# Minibinder mutations against a Thermonema GNAT acetyltransferase

The target is a GNAT superfamily N-acetyltransferase from Thermonema.

Target sequence: MEANSSVETIQLALSDEAVLRCKHILCDLYPHIPQEDEAFLFTIRKLQVEGYNLAYIEKNGTAASLVGFRVGENLAWGKYIFIDELATAPKYRHQGLASAIIDWLTDYAKTKKCSKIFLDFVMMDQKAKAWAEQKGFKPYSTRYAITL

Starting binder: MSKEERYKELEEIFDERFSKRLRDIAELANIKNTKVTPEELEEFRKWLDKYMEIEKKEVLEQQ

Here is the predicted structure of the unmutated complex.
Amino acid sequence: MEANSSVETIQLALSDEAVLRCKHILCDLYPHIPQEDEAFLFTIRKLQVEGYNLAYIEKNGTAASLVGFRVGENLAWGKYIFIDELATAPKYRHQGLASAIIDWLTDYAKTKKCSKIFLDFVMMDQKAKAWAEQKGFKPYSTRYAITL
Amino acid sequence: MSKEERYKELEEIFDERFSKRLRDIAELANIKNTKVTPEELEEFRKWLDKYMEIEKKEVLEQQ
Repeated sequence: MEANSSVETIQLALSDEAVLRCKHILCDLYPHIPQEDEAFLFTIRKLQVEGYNLAYIEKNGTAASLVGFRVGENLAWGKYIFIDELATAPKYRHQGLASAIIDWLTDYAKTKKCSKIFLDFVMMDQKAKAWAEQKGFKPYSTRYAITL
Repeated sequence: MSKEERYKELEEIFDERFSKRLRDIAELANIKNTKVTPEELEEFRKWLDKYMEIEKKEVLEQQ
């Protein structure tokens, strides 16, 4: 039962510099958010005040893989974690980085006594779905929305 | 209730909300294999203080 010799360090994106290291991944995922550094920073900071957590694995001075998530609570489940995004830059894929992030997040969820971690895929990417199922995620619900 | 009493009550609510936010972040920082420096935490705290001042001004403008 060999310990993982490549255990990853998870950086919290709390400084301006750390948040900016995440920009290339987040702007690629969400082309509509501001691209200029100050506007991007302000966008993330407003989310962070409201409970958004951003964490990443750093490689070569930038974010290689990141997670944006929130802790929620409701009557049905008590505490839970909802993942807004989990993304790995193309050059760093297939190195177990997303798995390391999920393991780290599971440790936090246990500390918070969360009942569930939710990951929501709106994409049609079958590889992402297969990976999530292998990590133990299962279909749980369908989201309906009204556009206003 | 006076305008000043209402403002002080809101100030206490904001302080508790941001204190809770900082406590939650401290909990996260204590998870195994997590990296964050005291300087980075202080940078975030300063941002929270700035945000609180913006929200207080907006509340006053709505009277």

Every structure and binding outcome here is a computational prediction rather than a measurement.

## The binder's loop and neighbouring helices

The first candidate carries glutamine in place of Lys32, valine in place of Thr34 and serine in place of Glu43. In the binder's loop, Lys32 grazes target Trp104, while Thr34 hydrogen-bonds to it and packs on target Leu12. Glu43, in helix 2, touches target Ser15 and bonds to the backbone of target Asp16, near its like charge. For this set, the model expects binding to fall sharply. No reliable pose emerges, and no single mutation can be blamed.

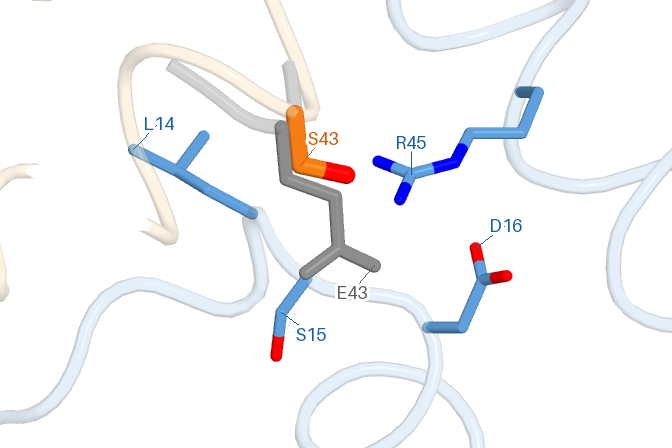
Serine in place of Glu43, with the old side chain gray, the new one orange, and target Leu14, Ser15, Asp16 and Arg45 blue. Each close-up shows one of several predicted models, with close polar atoms joined by dashes; only those that persist from model to model count as bonds in the text.

The starting binder remains the template, and now takes only glutamine in place of Lys32, beside target Trp104. The substitution reduces predicted affinity. Gln32 packs on target Trp104 and Tyr108 and bonds to their backbones, but binder Leu28 and Ile31 lose Trp104. The new contacts may come at the expense of better hydrophobic packing.

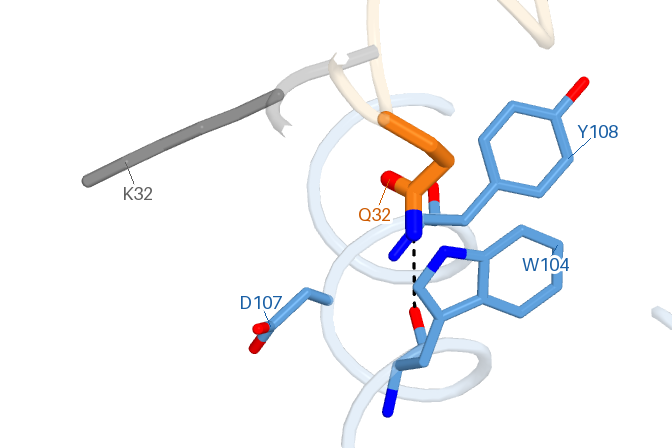
Glutamine in place of Lys32, with the old binder overlaid on the new pose, near target Trp104, Asp107 and Tyr108.

Next come asparagine in place of Phe18, serine in place of Glu43 and phenylalanine in place of Trp47. Phe18, in helix 1, rests on target Val49, Glu43 lies by target Asp16, and Trp47, in helix 2, covers target Phe42, Arg45 and Val49. Placed in the template, these favorably shift predicted binding, and all three are carried forward. Asn18 makes no lasting contact, Ser43 hydrogen-bonds to target Arg45, and Phe47 keeps tryptophan's packing partners. Binder Tyr51 also gains target Phe42 and Lys46. Relieved charge repulsion or a better-fitting ring could contribute, but their effects cannot be separated.

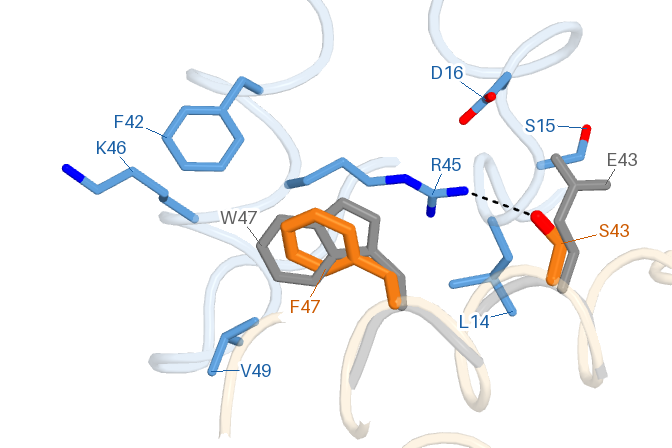
Phenylalanine in place of Trp47 and serine in place of Glu43, with target Asp16, Phe42, Arg45 and Val49.

The new template receives glutamine in place of Asp24, a helix 1 residue salt-bridged to target Lys112. The predicted outcome for target engagement is essentially no change, and Asp24 stays. Gln24 only brushes target Tyr108, suggesting that the bridge adds little, as is common where water competes for charges.

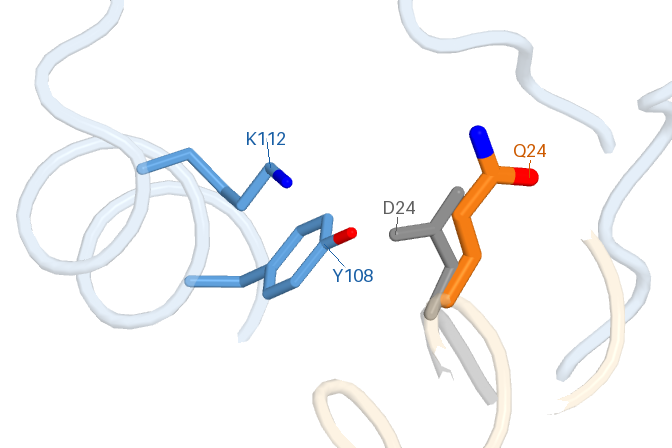
Glutamine in place of Asp24, with target Tyr108 and Lys112.

Another candidate has lysine in place of Asn33, aspartate in place of Lys35 and glutamate in place of Ser43. Asn33 pairs backbone to backbone with target Ile10. Lys35 does so with target Ile10 and Leu12 and packs on target Thr9 and Gln11, while Ser43 bonds to target Arg45. Following these mutations, the target is predicted to be bound less well than by the template. Both loop positions lose steady contact, and Glu43 again sits near target Asp16. Lost backbone pairing and renewed repulsion are both plausible costs.

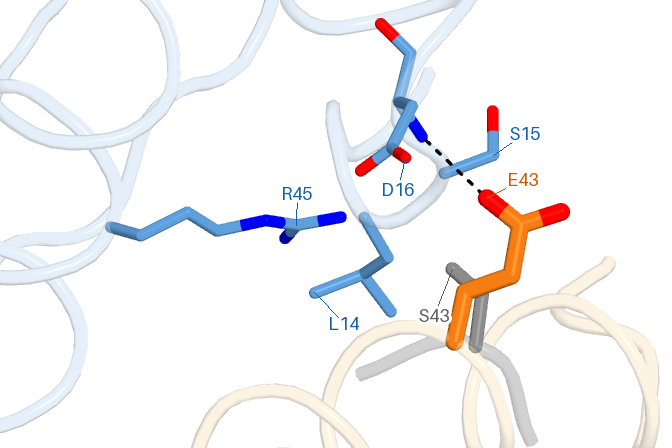
Glutamate in place of Ser43, with target Ser15, Asp16 and Arg45.

## Along the helices

In helix 1, tyrosine goes in place of Arg21, which packs on target Gly51 and hydrogen-bonds to target Asn53 and the backbones of target Gln48 and Tyr52. The binder bearing it is predicted to stick far less well than the template. Tyr21 keeps the backbone bonds but loses Gly51 and Asn53, and binder Leu28 also parts from Asn53. A rigid ring with one hydroxyl probably cannot replace arginine's flexible reach and spread of hydrogen-bond donors.

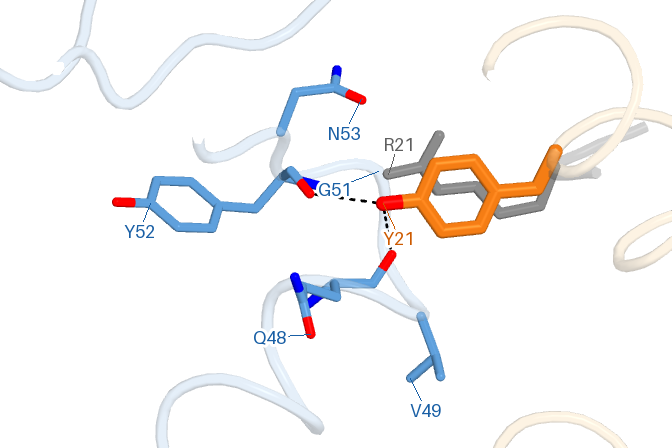
Tyrosine in place of Arg21, with target Gln48, Gly51, Tyr52 and Asn53.

In helix 2, isoleucine goes in place of Lys56, which has no persistent contact with the target. For this mutation, the model expects binding to rise, and Ile56 joins the template. It makes no steady contact either, so the interface does not explain the gain. An effect on the binder's own fold is possible.

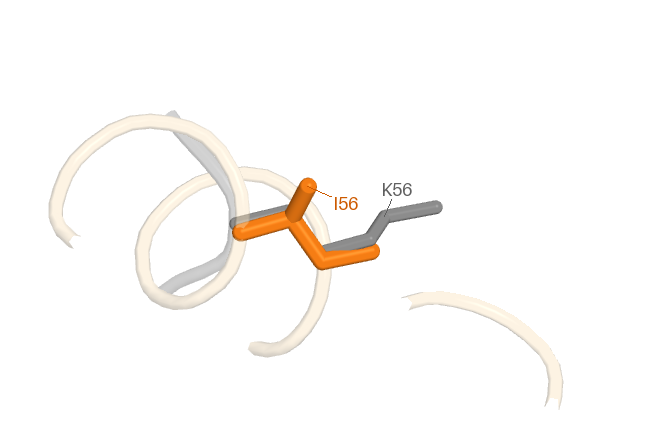
Isoleucine in place of Lys56, with no target residue near enough to be drawn.

## Around the target's Ile10–Leu14 stretch and Lys112

This candidate has only valine in place of Thr34, the loop residue that packs on target Leu12 and bonds to target Trp104. The substitution greatly reduces predicted affinity. Val34 packs on both but cannot make the hydrogen bond, and binder Lys35 loses its backbone bonds to target Gln11 and Leu12. Valine resembles threonine in shape, so the missing hydroxyl likely matters, perhaps by holding the loop in register. This could also account for the first candidate's result.

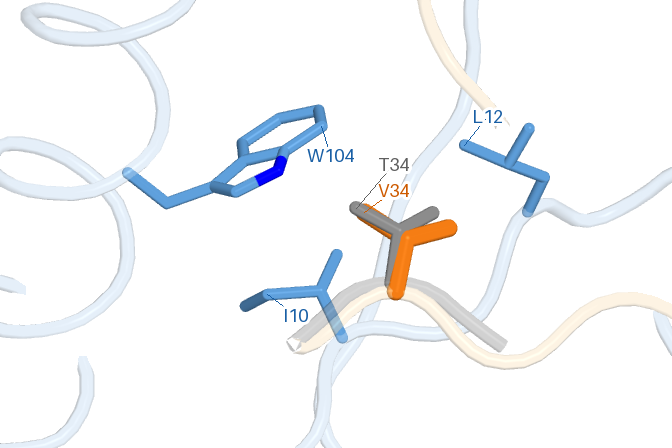
Valine in place of Thr34, with target Ile10, Leu12 and Trp104.

The next combines asparagine in place of Arg17, valine in place of Ile25 and serine in place of Glu55. In helix 1, Arg17 skims target Val49 and Glu50, and Ile25 packs on target Leu14. Glu55, in helix 2, lies near the like charge of target Glu50. Introduced into the template, the trio shifts predicted binding unfavorably. Asn17 and Ser55 lack steady contacts, while Val25 still meets Leu14. Thinner packing or the loss of arginine's charge may outweigh any relief of repulsion.

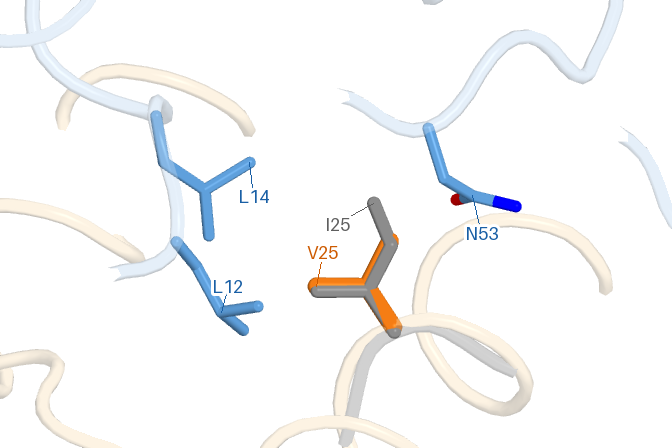
Valine in place of Ile25, with target Leu12, Leu14 and Asn53.

Glutamate in place of Asp24 lengthens the acid that pairs with target Lys112. The expected result for engagement is about the same, and the template is unchanged. Glu24 only grazes target Tyr108 and Lys112. As with glutamine, the salt bridge appears dispensable.

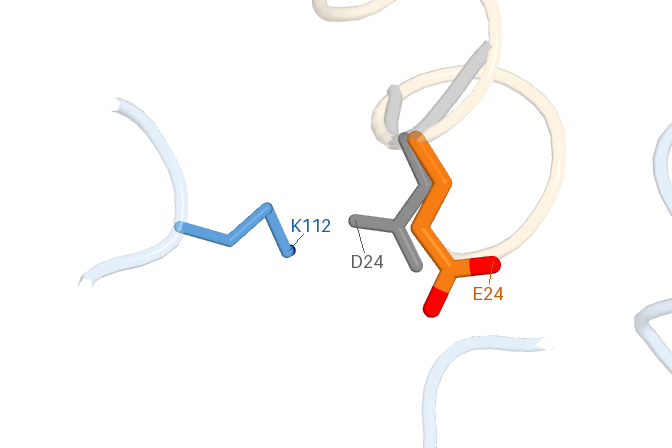
Glutamate in place of Asp24, with target Lys112.

Glutamate in place of Lys35 is then joined by lysine in place of Phe44 and leucine in place of Glu55. Lys35 runs along target Thr9 to Leu12, Phe44 in helix 2 packs on target Leu14 and Gln48, and Glu55 neighbours target Glu50. After these mutations, the target is expected to be bound much less well than by the template. The model finds no dependable pose. Putting a charge against Leu14 could be costly, as could reversing the loop's charge, but neither is tested alone.

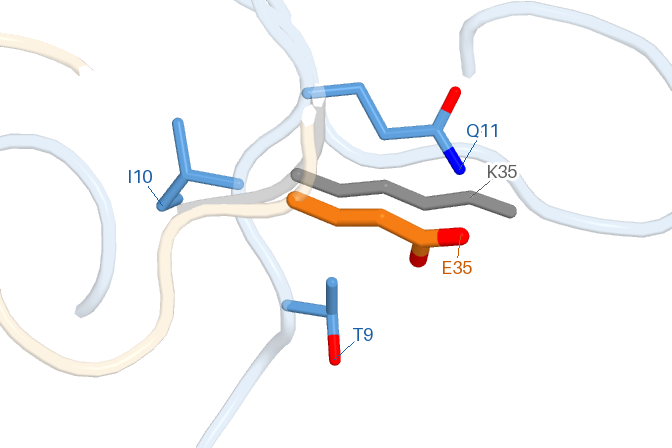
Glutamate in place of Lys35, with target Thr9, Ile10 and Gln11.

Lysine in place of Asn33 now comes alone, at the position whose backbone pairs with target Ile10. This binder is predicted to hold the target less well than the template does. Lys33 loses contact, binder Lys35 loses backbone bonds to target Gln11 and Leu12, and binder Glu40 releases Gln11. Asparagine readily adopts turn conformations, so it may shape the loop for backbone pairing.

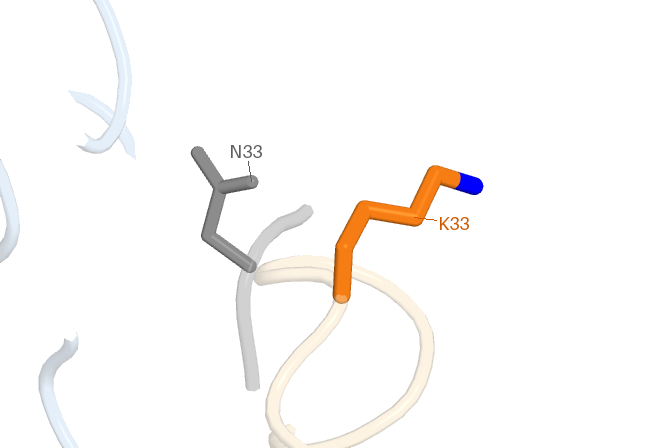
Lysine in place of Asn33, with the old binder overlaid on the new pose and no target residue close enough to show.

## From the loop into helix 2

One candidate brings glutamine in place of Ile31, isoleucine in place of Thr34 and lysine in place of Leu48. Ile31, in the loop, packs on target Trp104, Asp107 and Tyr108, Thr34 bonds to that tryptophan, and Leu48, in helix 2, rests on target Val49. Here the model expects binding to drop steeply. Gln31 retains only Tyr108, and Lys48 scarcely reaches Val49. Ile34 packs on target Ile10, Leu12 and Trp104 but, like valine, lacks the hydroxyl. That omission and weaker hydrophobic packing may both contribute.

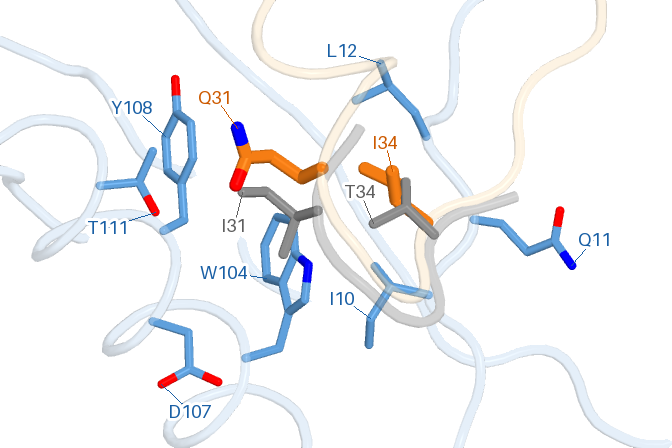
Glutamine in place of Ile31 and isoleucine in place of Thr34, with target Ile10, Leu12, Trp104 and Tyr108.

Tyrosine goes in place of Glu40, a helix 2 residue that hydrogen-bonds to target Gln11 and touches target Ser15. The substitution lowers predicted affinity by a wide margin. Tyr40 keeps only Ser15, and binder Leu28 loses target Phe69 and Trp104. The missing bond or the ring's bulk seems to unseat distant packing.

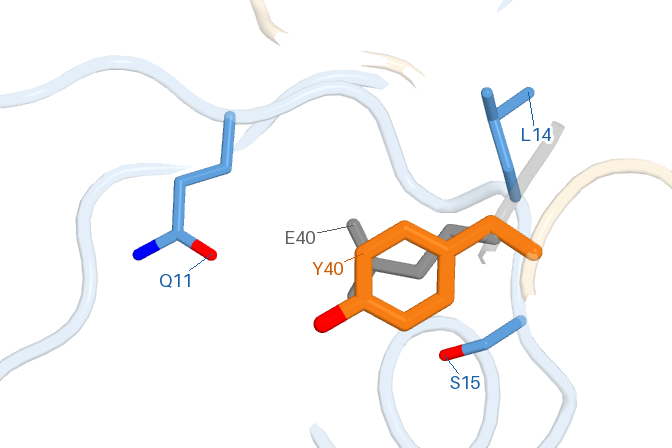
Tyrosine in place of Glu40, with target Gln11, Leu14 and Ser15.

Arginine in place of Lys35 comes with proline in place of Glu40 and glutamate in place of Leu48. Lys35 and Glu40 both engage target Gln11, and Leu48 meets target Val49. In the template, this combination shifts predicted binding very unfavorably, leaving no trustworthy pose. Proline cannot make glutamate's side-chain bond and may distort the helix, though the other mutations could share responsibility.

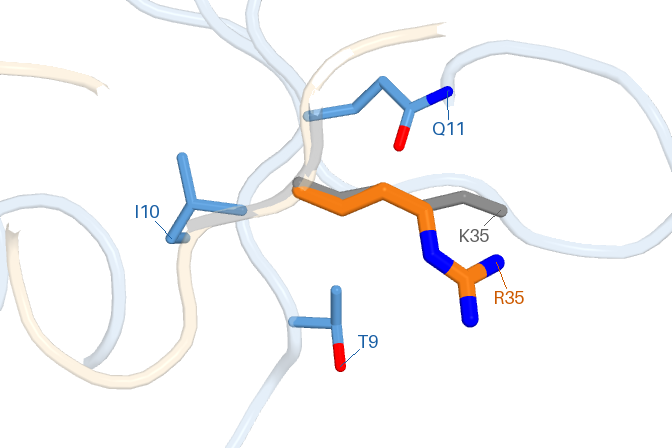
Arginine in place of Lys35, with target Thr9, Ile10 and Gln11.

Glutamine in place of Leu48 puts a neutral polar group at the contact with target Val49. The computed outcome for engagement is little change, and Leu48 stays. Gln48 makes only glancing contact, but binder Phe44 now reaches Val49 and binder Phe47 gains target Lys46, which may compensate.

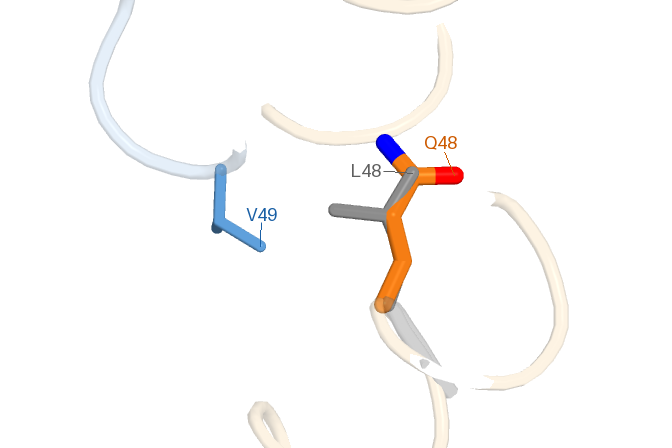
Glutamine in place of Leu48, with target Val49.

## What the target favors

The best design by prediction carries Asn18, Ser43, Phe47 and Ile56, and has a confidently modelled interface.

Final binder: MSKEERYKELEEIFDERNSKRLRDIAELANIKNTKVTPEELESFRKFLDKYMEIEIKEVLEQQ

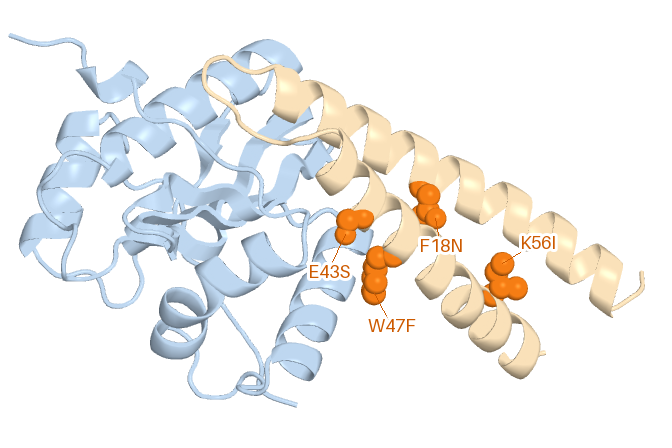
The final complex, with the target pale blue, the binder pale orange and side chains that differ from the start as orange spheres.

The predictions favor a binder loop that pairs backbones with target Ile10 and Leu12, apparently supported by asparagine at 33 and by threonine at 34 bonding to target Trp104. They also favor arginine at binder position 21, reaching target Asn53 and nearby backbone, and glutamate at 40, bonding to target Gln11.

The modelled hydrophobic contacts use binder Leu28 and Ile31 against target Trp104 and Tyr108, binder Ile25, Leu41 and Phe44 against target Leu14, and binder Phe47 and Tyr51 against target Phe42 and Val49, although none of these is varied alone. Serine at binder position 43 is favored only as part of a combination, and isoleucine at 56 for reasons the contacts leave open. Binder position 24 tolerates glutamine or glutamate, and 48 tolerates glutamine.

The predictions argue against a purely hydrophobic side chain at binder position 34, tyrosine at 21 or 40, lysine at 33, and new contacts, like those of glutamine at 32, that displace packing on target Trp104.